# Antibody replacements against an Immunity protein 35 domain-containing protein

Target, from Kitasatospora (possibly a single domain of the protein): MLSRSEAHDRAKEFLDQHYVNDPMTIVLQPELTAEHDWAWAVRFDSQEHLDTGDIFKAPFNRLLIVPKDGSPVHLAPTGFTMDQTAHYLGTGEHPGQQTEG

Starting antibody Fv: VH: EVQLQQSGAELVRPGALVKLSCKASGFTITKYSLHWVKQRPEQGLELIGWISTDKGKTIYDPKFQDKASITADTSSNTAYLQLSSLTSEDTAVYYCARNINPTSFYWGQGTTLTVSS VL: DIKMTQSPSSMSASLGESVTITCKASRDIFWDLSWYQQKPWKSPKTLIYYGKKLADGVPSRFSGSGSGQDYSLTISSLESDDTATYYCLQTSNIIYTFGSGTKLELK

Backbone model:
């Protein structure tokens, strides 16, 4: 099972690749990492947003999910309700592809 | 070091237009977002909107989109809030603010606007 | 846009007690939340940023907690100087939203 430190390493590798063609300077915020039973929730941002507070300089998603079992790192799903997010973070079970018809 | 010096109190009549100013020192307004916040005692703090000059963006809370106009003059390092068609509901203290980081701000001292017939 | 529900709207407490103020966002804001103290005739003062980090010069008896949509400010060992109105603020999207405020009075 991945440790906090290993989760941050995996997160950095993912972000370096995911944003390779983006001019933003992506950085982790390791002090905001939260532990869940099956995954680490790792916060990241752009240095440009951190320096200025201007949300137009921030990445669209600022949360990574790093499964403890070594499954692929991925951006946190968007559009979840509070209950769906808590369920996903607690269990790893995705509530489905569309929550609105 | 970082300071936001706001213009003095205003007493105006209903239907008038007023332009409030916020002069920055210790930083260049082109590098940061400047925010305007309204405070009435009964209603707390409300974002009016903000300007990001390097992104060419001005954002308004929908409640203020037809009331407020936010501009900046980079040569004087000053941001402005213009309020139109003033009513008694516009009587408030108006603050300008600059981010320190995404979740905290430096605040100006506030400008009291009184709309009275 | 993100709505912030702050409670309670007012409270009274005795010196030395602890109080907790809560804010709930209409969606996850993932620590993009701050807490402010405002005294009469003064501009707001930052107490907590990123949901839990103490601003410079703020006593450790102030603390922030929470995650996702639910955040709390706890003030322990209350002093008379803590009489003020407290606000939360979310900055997760382009329209920032304040909580409605909590007026704290000490007896």
């Amino acid at each position: 099972m991945l440790s906090r430190s290993e989760a941050h390493d995996r997160a950095k590798e993912f972000l370096d690749q995911h944003y390779v063609n983006d001019p933003m300077t992506i950085v982790l915020q390791p002090e905001l990492t939260a532990e869940h039973d099956w995954a680490w929730a790792v916060r990241f941002d752009s240095q440009e947003h951190l320096d200025t507070g201007d949300i137009f300089k921030a990445p669209f998603n600022r949360l990574l999910i790093v499964p403890k079992d070594g499954s692929p790192v991925h951006l946190a799903p968007t559009g979840f309700t509070m209950d769906q997010t808590a369920h996903y973070l607690g269990t790893g079970e995705h509530p489905g592809q569309q929550t609105e018809g | 070091e970082v300071q936001l010096q706001q213009s003095g109190a205003e007493l105006v009549r209903p239907g008038a237009l007023v332009k409030l100013s916020c002069k920055a020192s210790g930083f260049t307004i082109t590098k940061y977002s400047l925010h305007w916040v309204k405070q009435r005692p009964e209603q707390g703090l409300e974002l009016i909107g903000w300007i990001s000059t390097d992104k060419g963006k001005t954002i308004y809370d929908p409640k203020f989109q037809d009331k407020a106009s936010i501009t900046a003059d980079t040569s004087s390092n000053t941001a402005y809030l213009q309020l139109s068609s003033l009513t008694s509901e516009d009587t408030a203290v108006y603050y300008c603010a600059r981010n320190i980081n995404p979740t905290s701000f430096y605040w100006g001292q506030g400008t009291t606007l009184t709309v009275s017939s | 846009d993100i709505k912030m529900t702050q409670s309670p709207s007012s409270m009274s407490a005795s010196l030395g007690e602890s109080v907790t103020i809560t804010c709930k966002a209409s969606r996850d804001i993932f620590w993009d939340l701050s807490w402010y103290q405002q005294k009469p005739w003064k501009s707001p003062k930052t107490l907590i940023y990123y949901g839990k980090k103490l601003a410079d010069g703020v006593p450790s008896r102030f603390s922030g907690s929470g995650s996702g949509q639910d955040y709390s400010l706890t003030i322990s060992s209350l002093e008379s100087d803590d009489t003020a109105t407290y606000y939360c603020l979310q900055t997760s999207n382009i329209i920032y939203t304040f909580g409605s405020g909590t007026k704290l009075e000490l007896k």

The site includes a largely helical target stretch from His49 to Lys57, which mainly faces VH. VL faces target Glu31 and Leu32, the positively charged Arg43 and Arg62, and a nonpolar area around Leu63 and Met82. Numbering is sequential along each chain.

Every verdict on binding comes from a predicted interface, so structures and outcomes alike are computed rather than measured. Each mutant is built on and compared with the baseline, the best design so far.

## VH S33K/VL D32G

Is S33K/D32G likely to harm binding?

Result: Yes, the predicted harm is large, and the baseline stays.

VH Ser33 only grazes target Thr52 and Asp54, while VL Asp32 forms salt bridges with target Arg43 and Arg62. Glycine cannot balance those charges, and lysine may crowd the interface. The mutant cannot be placed reliably, so both explanations are tentative.

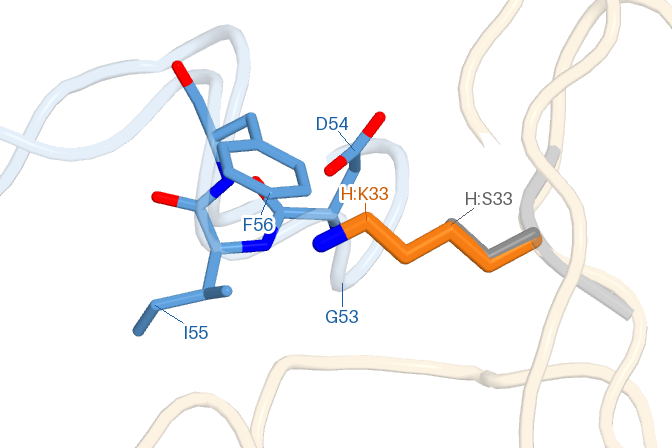
VH S33K laid onto the baseline pose, with the old side chain gray, the new one orange and target Gly53 to Phe56 blue. The close-ups each come from a single predicted structure, whose polar contacts are dashed; a bond that most other predictions lack is treated as absent in the text.

## VH S33Y/VL W31I

Should I prioritize S33Y/W31I when choosing binders to make?

Result: No, predicted binding falls.

VL Trp31 rests against target Leu32. Isoleucine offers less surface there, and tyrosine may be too bulky for VH position 33, but no dependable pose emerges to check either idea.

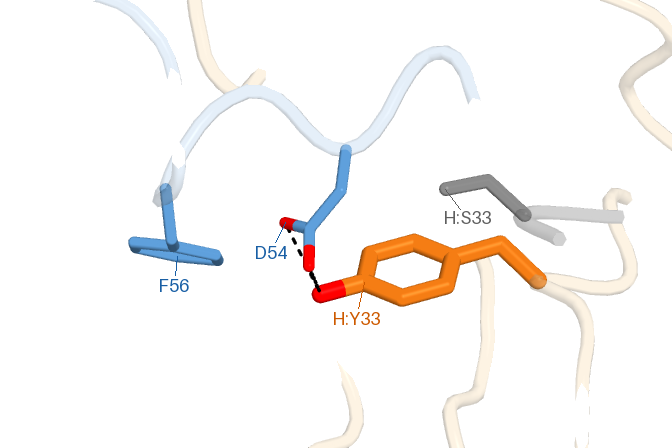
VH S33Y with target Asp54 and Phe56.

## VL W31F/I94R

Can W31F/I94R be regarded as beneficial for engaging the target?

Result: Yes, it is predicted to help, and becomes the baseline.

VL Phe31 keeps an aromatic ring against target Leu32. In CDR-L3, Arg94 gives up isoleucine's packing against target Ile55 and Phe56 without finding a steady partner. VL Tyr50 also loses its hydrogen bond to target Gln29. These contacts do not explain the gain.

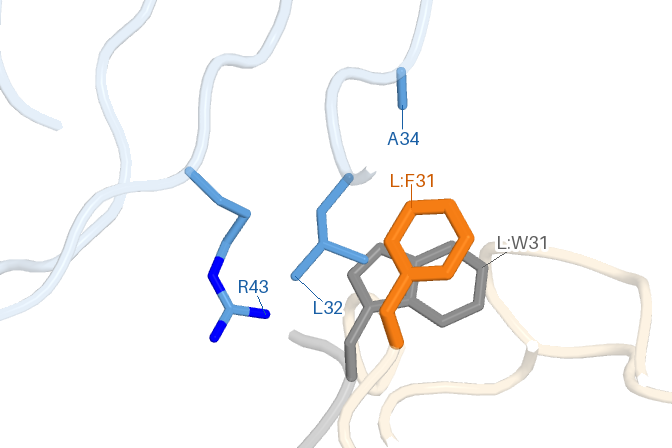
VL W31F with target Leu32, Ala34 and Arg43.

## VL S92Y

Does S92Y hurt binding?

Result: No, computed binding is essentially unchanged, so the baseline keeps serine.

VL position 92 trades contact with target Met82 for a backbone hydrogen bond to target Arg62, which needs no particular side chain. VL Asp32 regains its salt bridge to that arginine, while VL Phe30 leaves target Met82. Gains and losses may cancel.

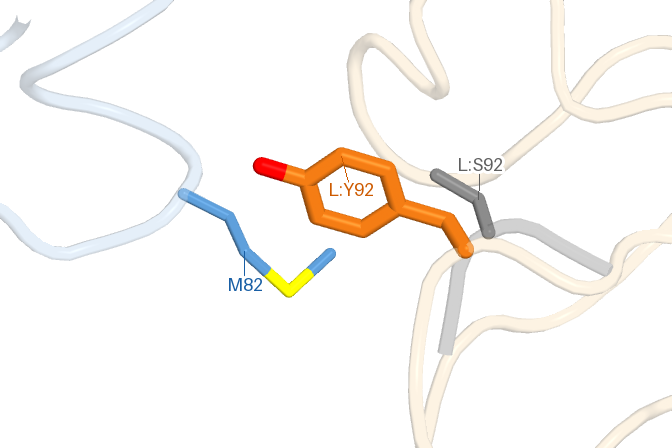
VL S92Y with target Met82.

## VH I100K/VL S92N

Could I100K/S92N give a tighter hold?

Result: No, the modelled hold stays similar, and neither replacement is kept.

VH Ile100 brushes target Leu50 and Asp51. Lysine only skims the aspartate, forming no salt bridge despite their opposite charges. VL Asn92, like tyrosine, exchanges target Met82 for a backbone bond to target Arg62.

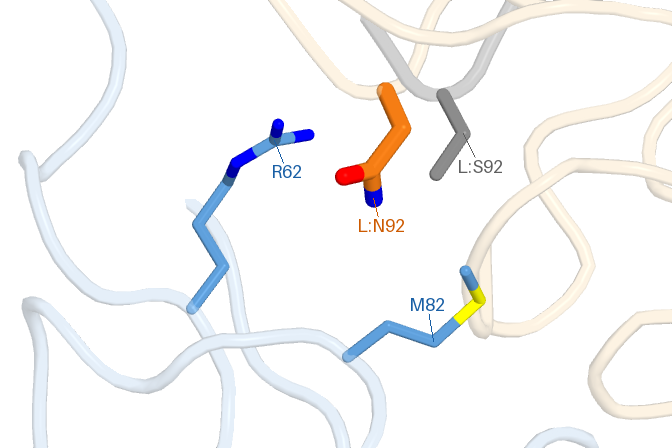
VL S92N with target Arg62 and Met82.

## VH P102L

Is P102L likely to be harmful?

Result: Yes, predicted binding drops sharply.

Pro102 in CDR-H3 nestles against target His49, Leu50 and Gly53. Its compact ring may both fit this surface and brace the loop in a way leucine cannot, although the mutant's placement is uncertain.

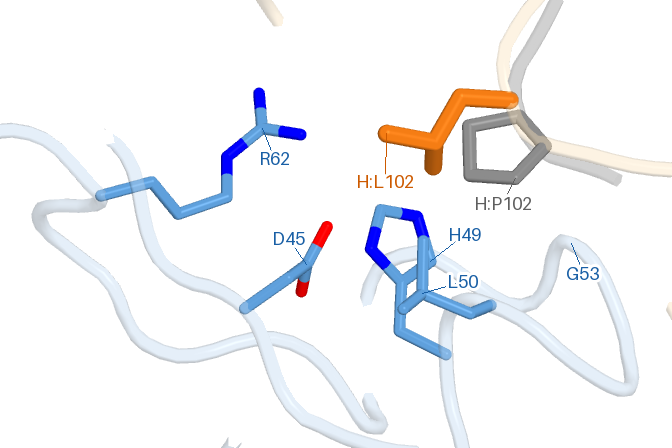
VH P102L with target His49, Leu50 and Gly53.

## VH D54Q/VL Y50I

Does D54Q/Y50I deserve priority?

Result: No, expected binding falls a long way.

In the baseline, VH Asp54 hardly reaches target Lys57, whereas VL Tyr50 lies against target Leu32. Losing that ring is a plausible cost, but two replacements and no trustworthy pose leave the cause open.

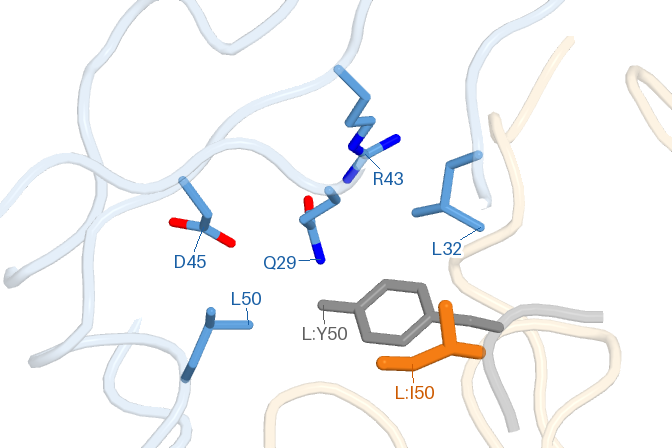
VL Y50I with target Gln29, Leu32 and Arg43.

## VL F31R/Y50G

Can F31R/Y50G be considered beneficial?

Result: No, it is predicted to be detrimental.

VL Arg31 preserves packing against target Leu32 and adds a hydrogen bond to the backbone of target Glu31. However, VL Gly50 loses tyrosine's contact with that leucine, and VL Lys52 and Lys53 lose their bonds to the glutamate. This patch may prefer aromatic cover.

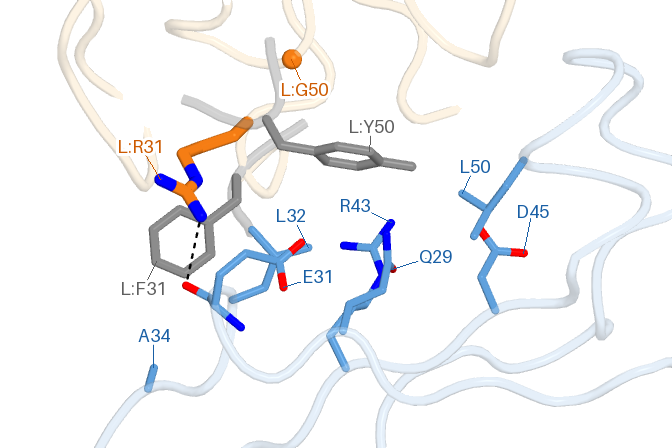
VL F31R/Y50G with target Gln29, Glu31 and Leu32.

## VL F30W/R94L

Does F30W/R94L hurt binding?

Result: No, predicted binding is about the same, and the baseline stands.

Like phenylalanine, VL Trp30 bonds through its backbone to target Arg43 and touches target Leu63 and Leu89, but it gives up target Met82 and Thr85. VL Leu94 reaches target Phe56, where arginine has no steady contact. The rearranged packing brings no net gain.

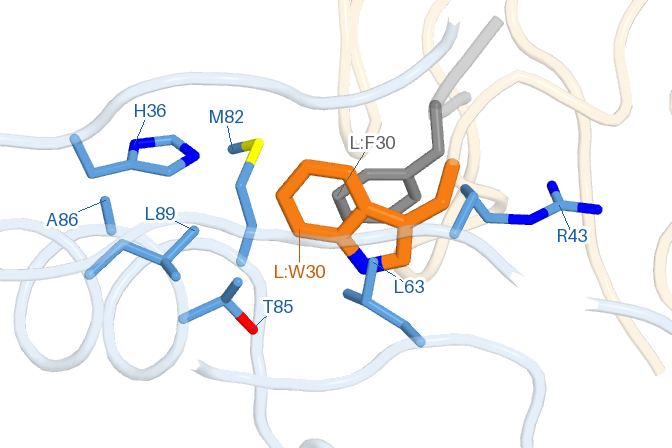
VL F30W with target Arg43, Leu63, Met82 and Leu89.

## VL F30W

Could F30W alone tighten the hold?

Result: Yes, the predicted hold is much tighter, and this becomes the baseline.

VL Trp30 retains the bond to target Arg43 and packing against target Leu63, while shedding phenylalanine's other contacts. Across the interface, VH Ser33 gains hydrogen bonds to the backbone of target Thr52 and Gly53, so the larger ring may reseat the Fv. The previous mutant differs only at VL position 94, which suggests that arginine suits this setting better than leucine.

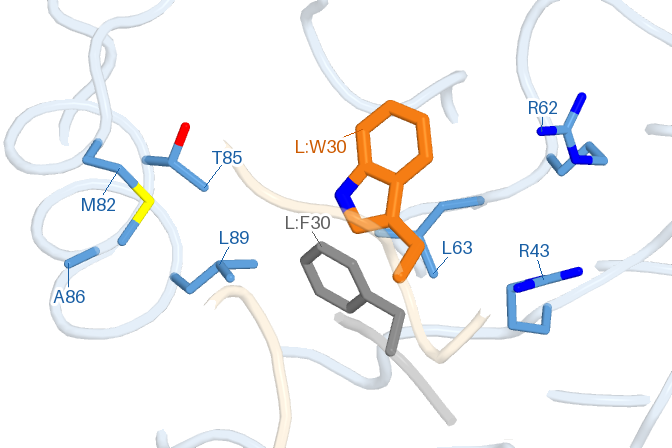
VL F30W with target Arg43, Arg62, Leu63 and Leu89.

## VH S33A/VL K53F

Is S33A/K53F likely to harm binding?

Result: No, it is predicted to help, and both replacements join the baseline.

VH Ala33 loses serine's side-chain hydrogen bonds but keeps the backbone bond to target Thr52 and contact with target Asp54. VL Phe53 gives up lysine's salt bridge to target Glu31, yet still lies against it and also covers target Leu32. Added nonpolar packing may outweigh the lost polar bonds, though neither replacement is tested alone.

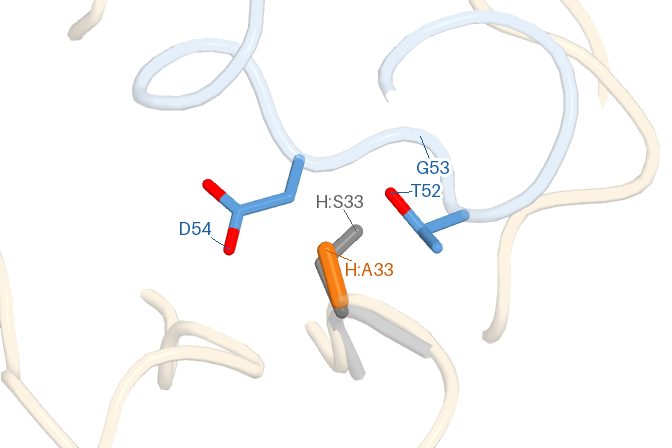
VH S33A with target Thr52, Gly53 and Asp54.

## VH N99H/VL S92Y

Should I prioritize N99H/S92Y?

Result: No, computed binding falls steeply.

VH His99 keeps asparagine's contact with target Gly53 and adds a hydrogen bond to its backbone. VL position 92 bonds to target Arg62 before and after. Yet VH Ala33 loses its grip on target Thr52 and Asp54, suggesting that the bulkier pair disturbs a close fit.

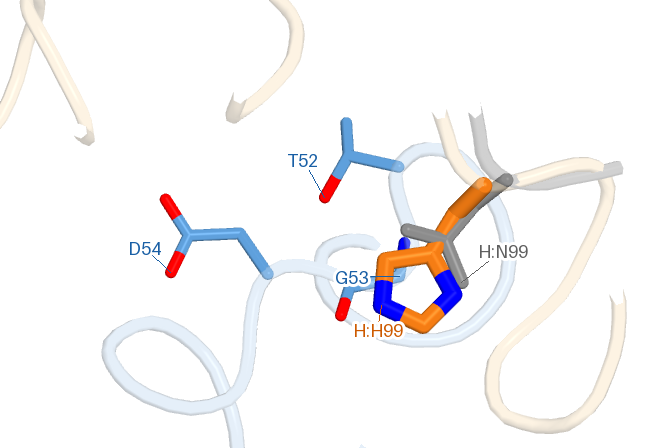
VH N99H with target Thr52, Gly53 and Asp54.

## VH T53P

Can T53P be regarded as beneficial?

Result: No, it weakens predicted engagement.

Thr53 in CDR-H2 touches target Thr52, bonds through its backbone to target Asp54, and hydrogen-bonds through its side chain to target Asp54 and Lys57. Proline merely rests against the aspartate. It has neither a backbone NH nor a hydroxyl, which probably explains the loss.

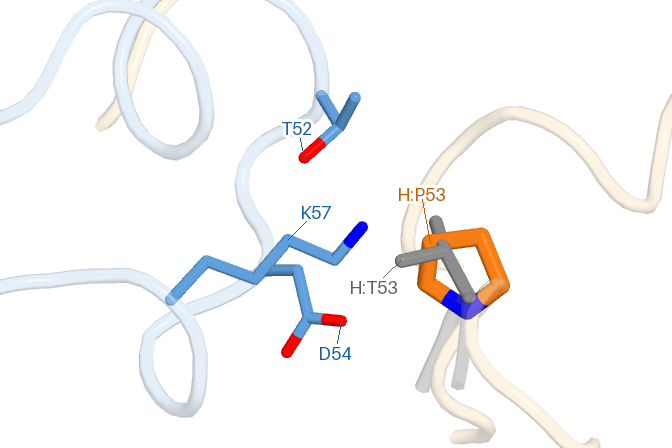
VH T53P with target Thr52, Asp54 and Lys57.

## VH F105L/VL S92Y

Does F105L/S92Y hurt binding?

Result: Yes, modelled binding is weaker.

Neither residue at VH position 105 contacts the target steadily, and VL Tyr92 keeps the backbone bond to target Arg62. The effect may be indirect, since VH Ala33 and Thr53 lose their backbone bonds to target Thr52 and Asp54, respectively.

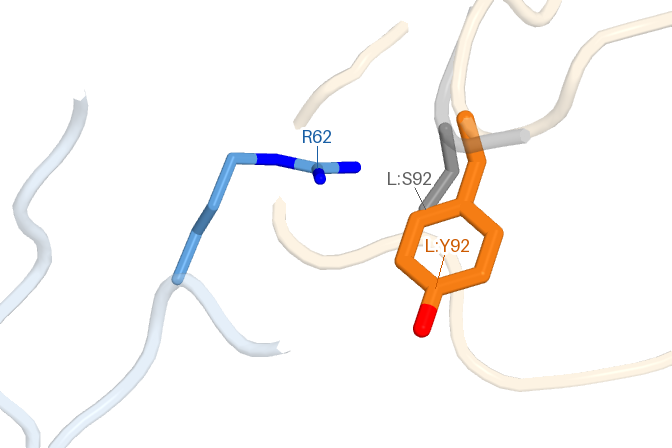
VL S92Y with target Arg62.

## VH P102V

Could P102V give a tighter hold?

Result: No, the predicted hold is far looser.

Valine touches target His49 and Leu50 just as proline does, so the contacts do not explain the drop. Together with the leucine mutant, this suggests that proline's shape or backbone constraint matters more than nonpolar character alone.

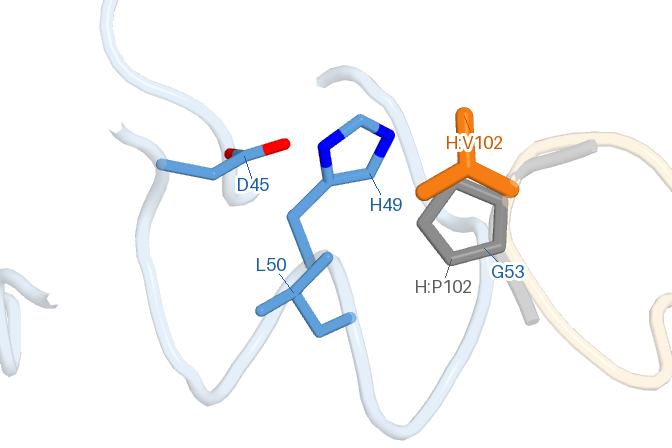
VH P102V with target His49, Leu50 and Gly53.

## VH N101R/VL S92Y

Is N101R/S92Y likely to be harmful?

Result: Yes, binding is predicted to suffer.

Asparagine and arginine at VH position 101 both just graze target Leu50, and VL position 92 keeps its backbone bond to target Arg62. These unchanged contacts reveal no cause.

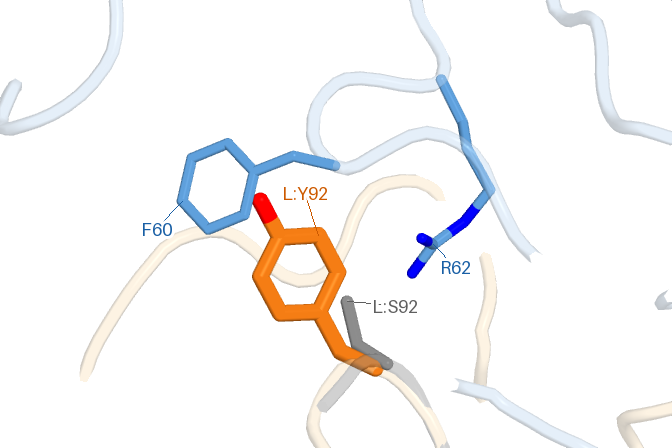
VL S92Y with target Phe60 and Arg62.

## VH T53P/VL S92Y

Should T53P/S92Y be a priority to make?

Result: No, expected binding falls greatly.

VH Pro53 again forfeits threonine's hydrogen bonds to target Asp54 and Lys57, while VL Tyr92 retains the bond to target Arg62. The drop exceeds that of T53P alone, so tyrosine may carry a cost here that its contacts do not show.

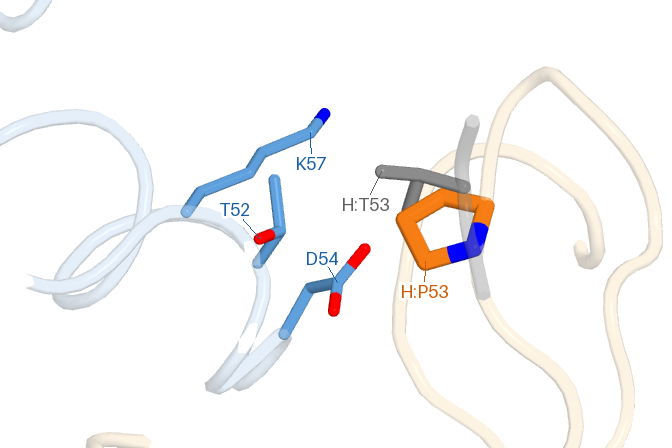
VH T53P with target Thr52, Asp54 and Lys57.

## The resulting design

The overall best design carries VH S33A and VL F30W/W31F/K53F/I94R. It is predicted to bind far better than the start, and its interface is modelled with confidence.

Its sequence: VH: EVQLQQSGAELVRPGALVKLSCKASGFTITKYALHWVKQRPEQGLELIGWISTDKGKTIYDPKFQDKASITADTSSNTAYLQLSSLTSEDTAVYYCARNINPTSFYWGQGTTLTVSS VL: DIKMTQSPSSMSASLGESVTITCKASRDIWFDLSWYQQKPWKSPKTLIYYGKFLADGVPSRFSGSGSGQDYSLTISSLESDDTATYYCLQTSNRIYTFGSGTKLELK

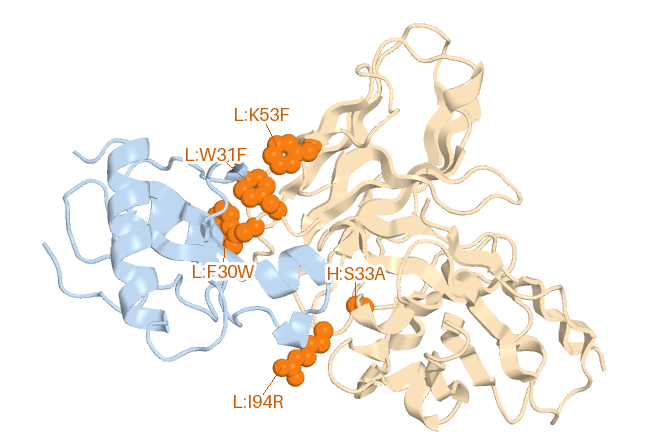
The final complex, with the target pale blue, the binder pale orange and side chains that differ from the start as orange spheres.

## What this target wants from a binder

On VL, the predictions favor aromatic rings over nonpolar patches. Trp30, the clearest single gain, ends up against target Leu63 and Leu89, while VL Phe31, Tyr50 and Phe53 surround target Leu32. The favored design also keeps acidic VL Asp32 opposite target Arg43 and Arg62, and VL Arg94 alongside target Ile55 and Phe56.

On VH, they favor a close fit: small Ala33 against target Thr52, hydrogen-bonding Thr53 at target Asp54 and Lys57, and rigid Pro102 against target His49 and Leu50. VH Trp50 covers target Ile55 and Phe56, though it is never varied.

The predictions argue most directly against proline at VH position 53 and leucine or valine at VH position 102. Paired replacements also caution against bulk at VH positions 33 and 99, and against removing VL Asp32 or Tyr50. VL Tyr92 shows no benefit in any combination tried.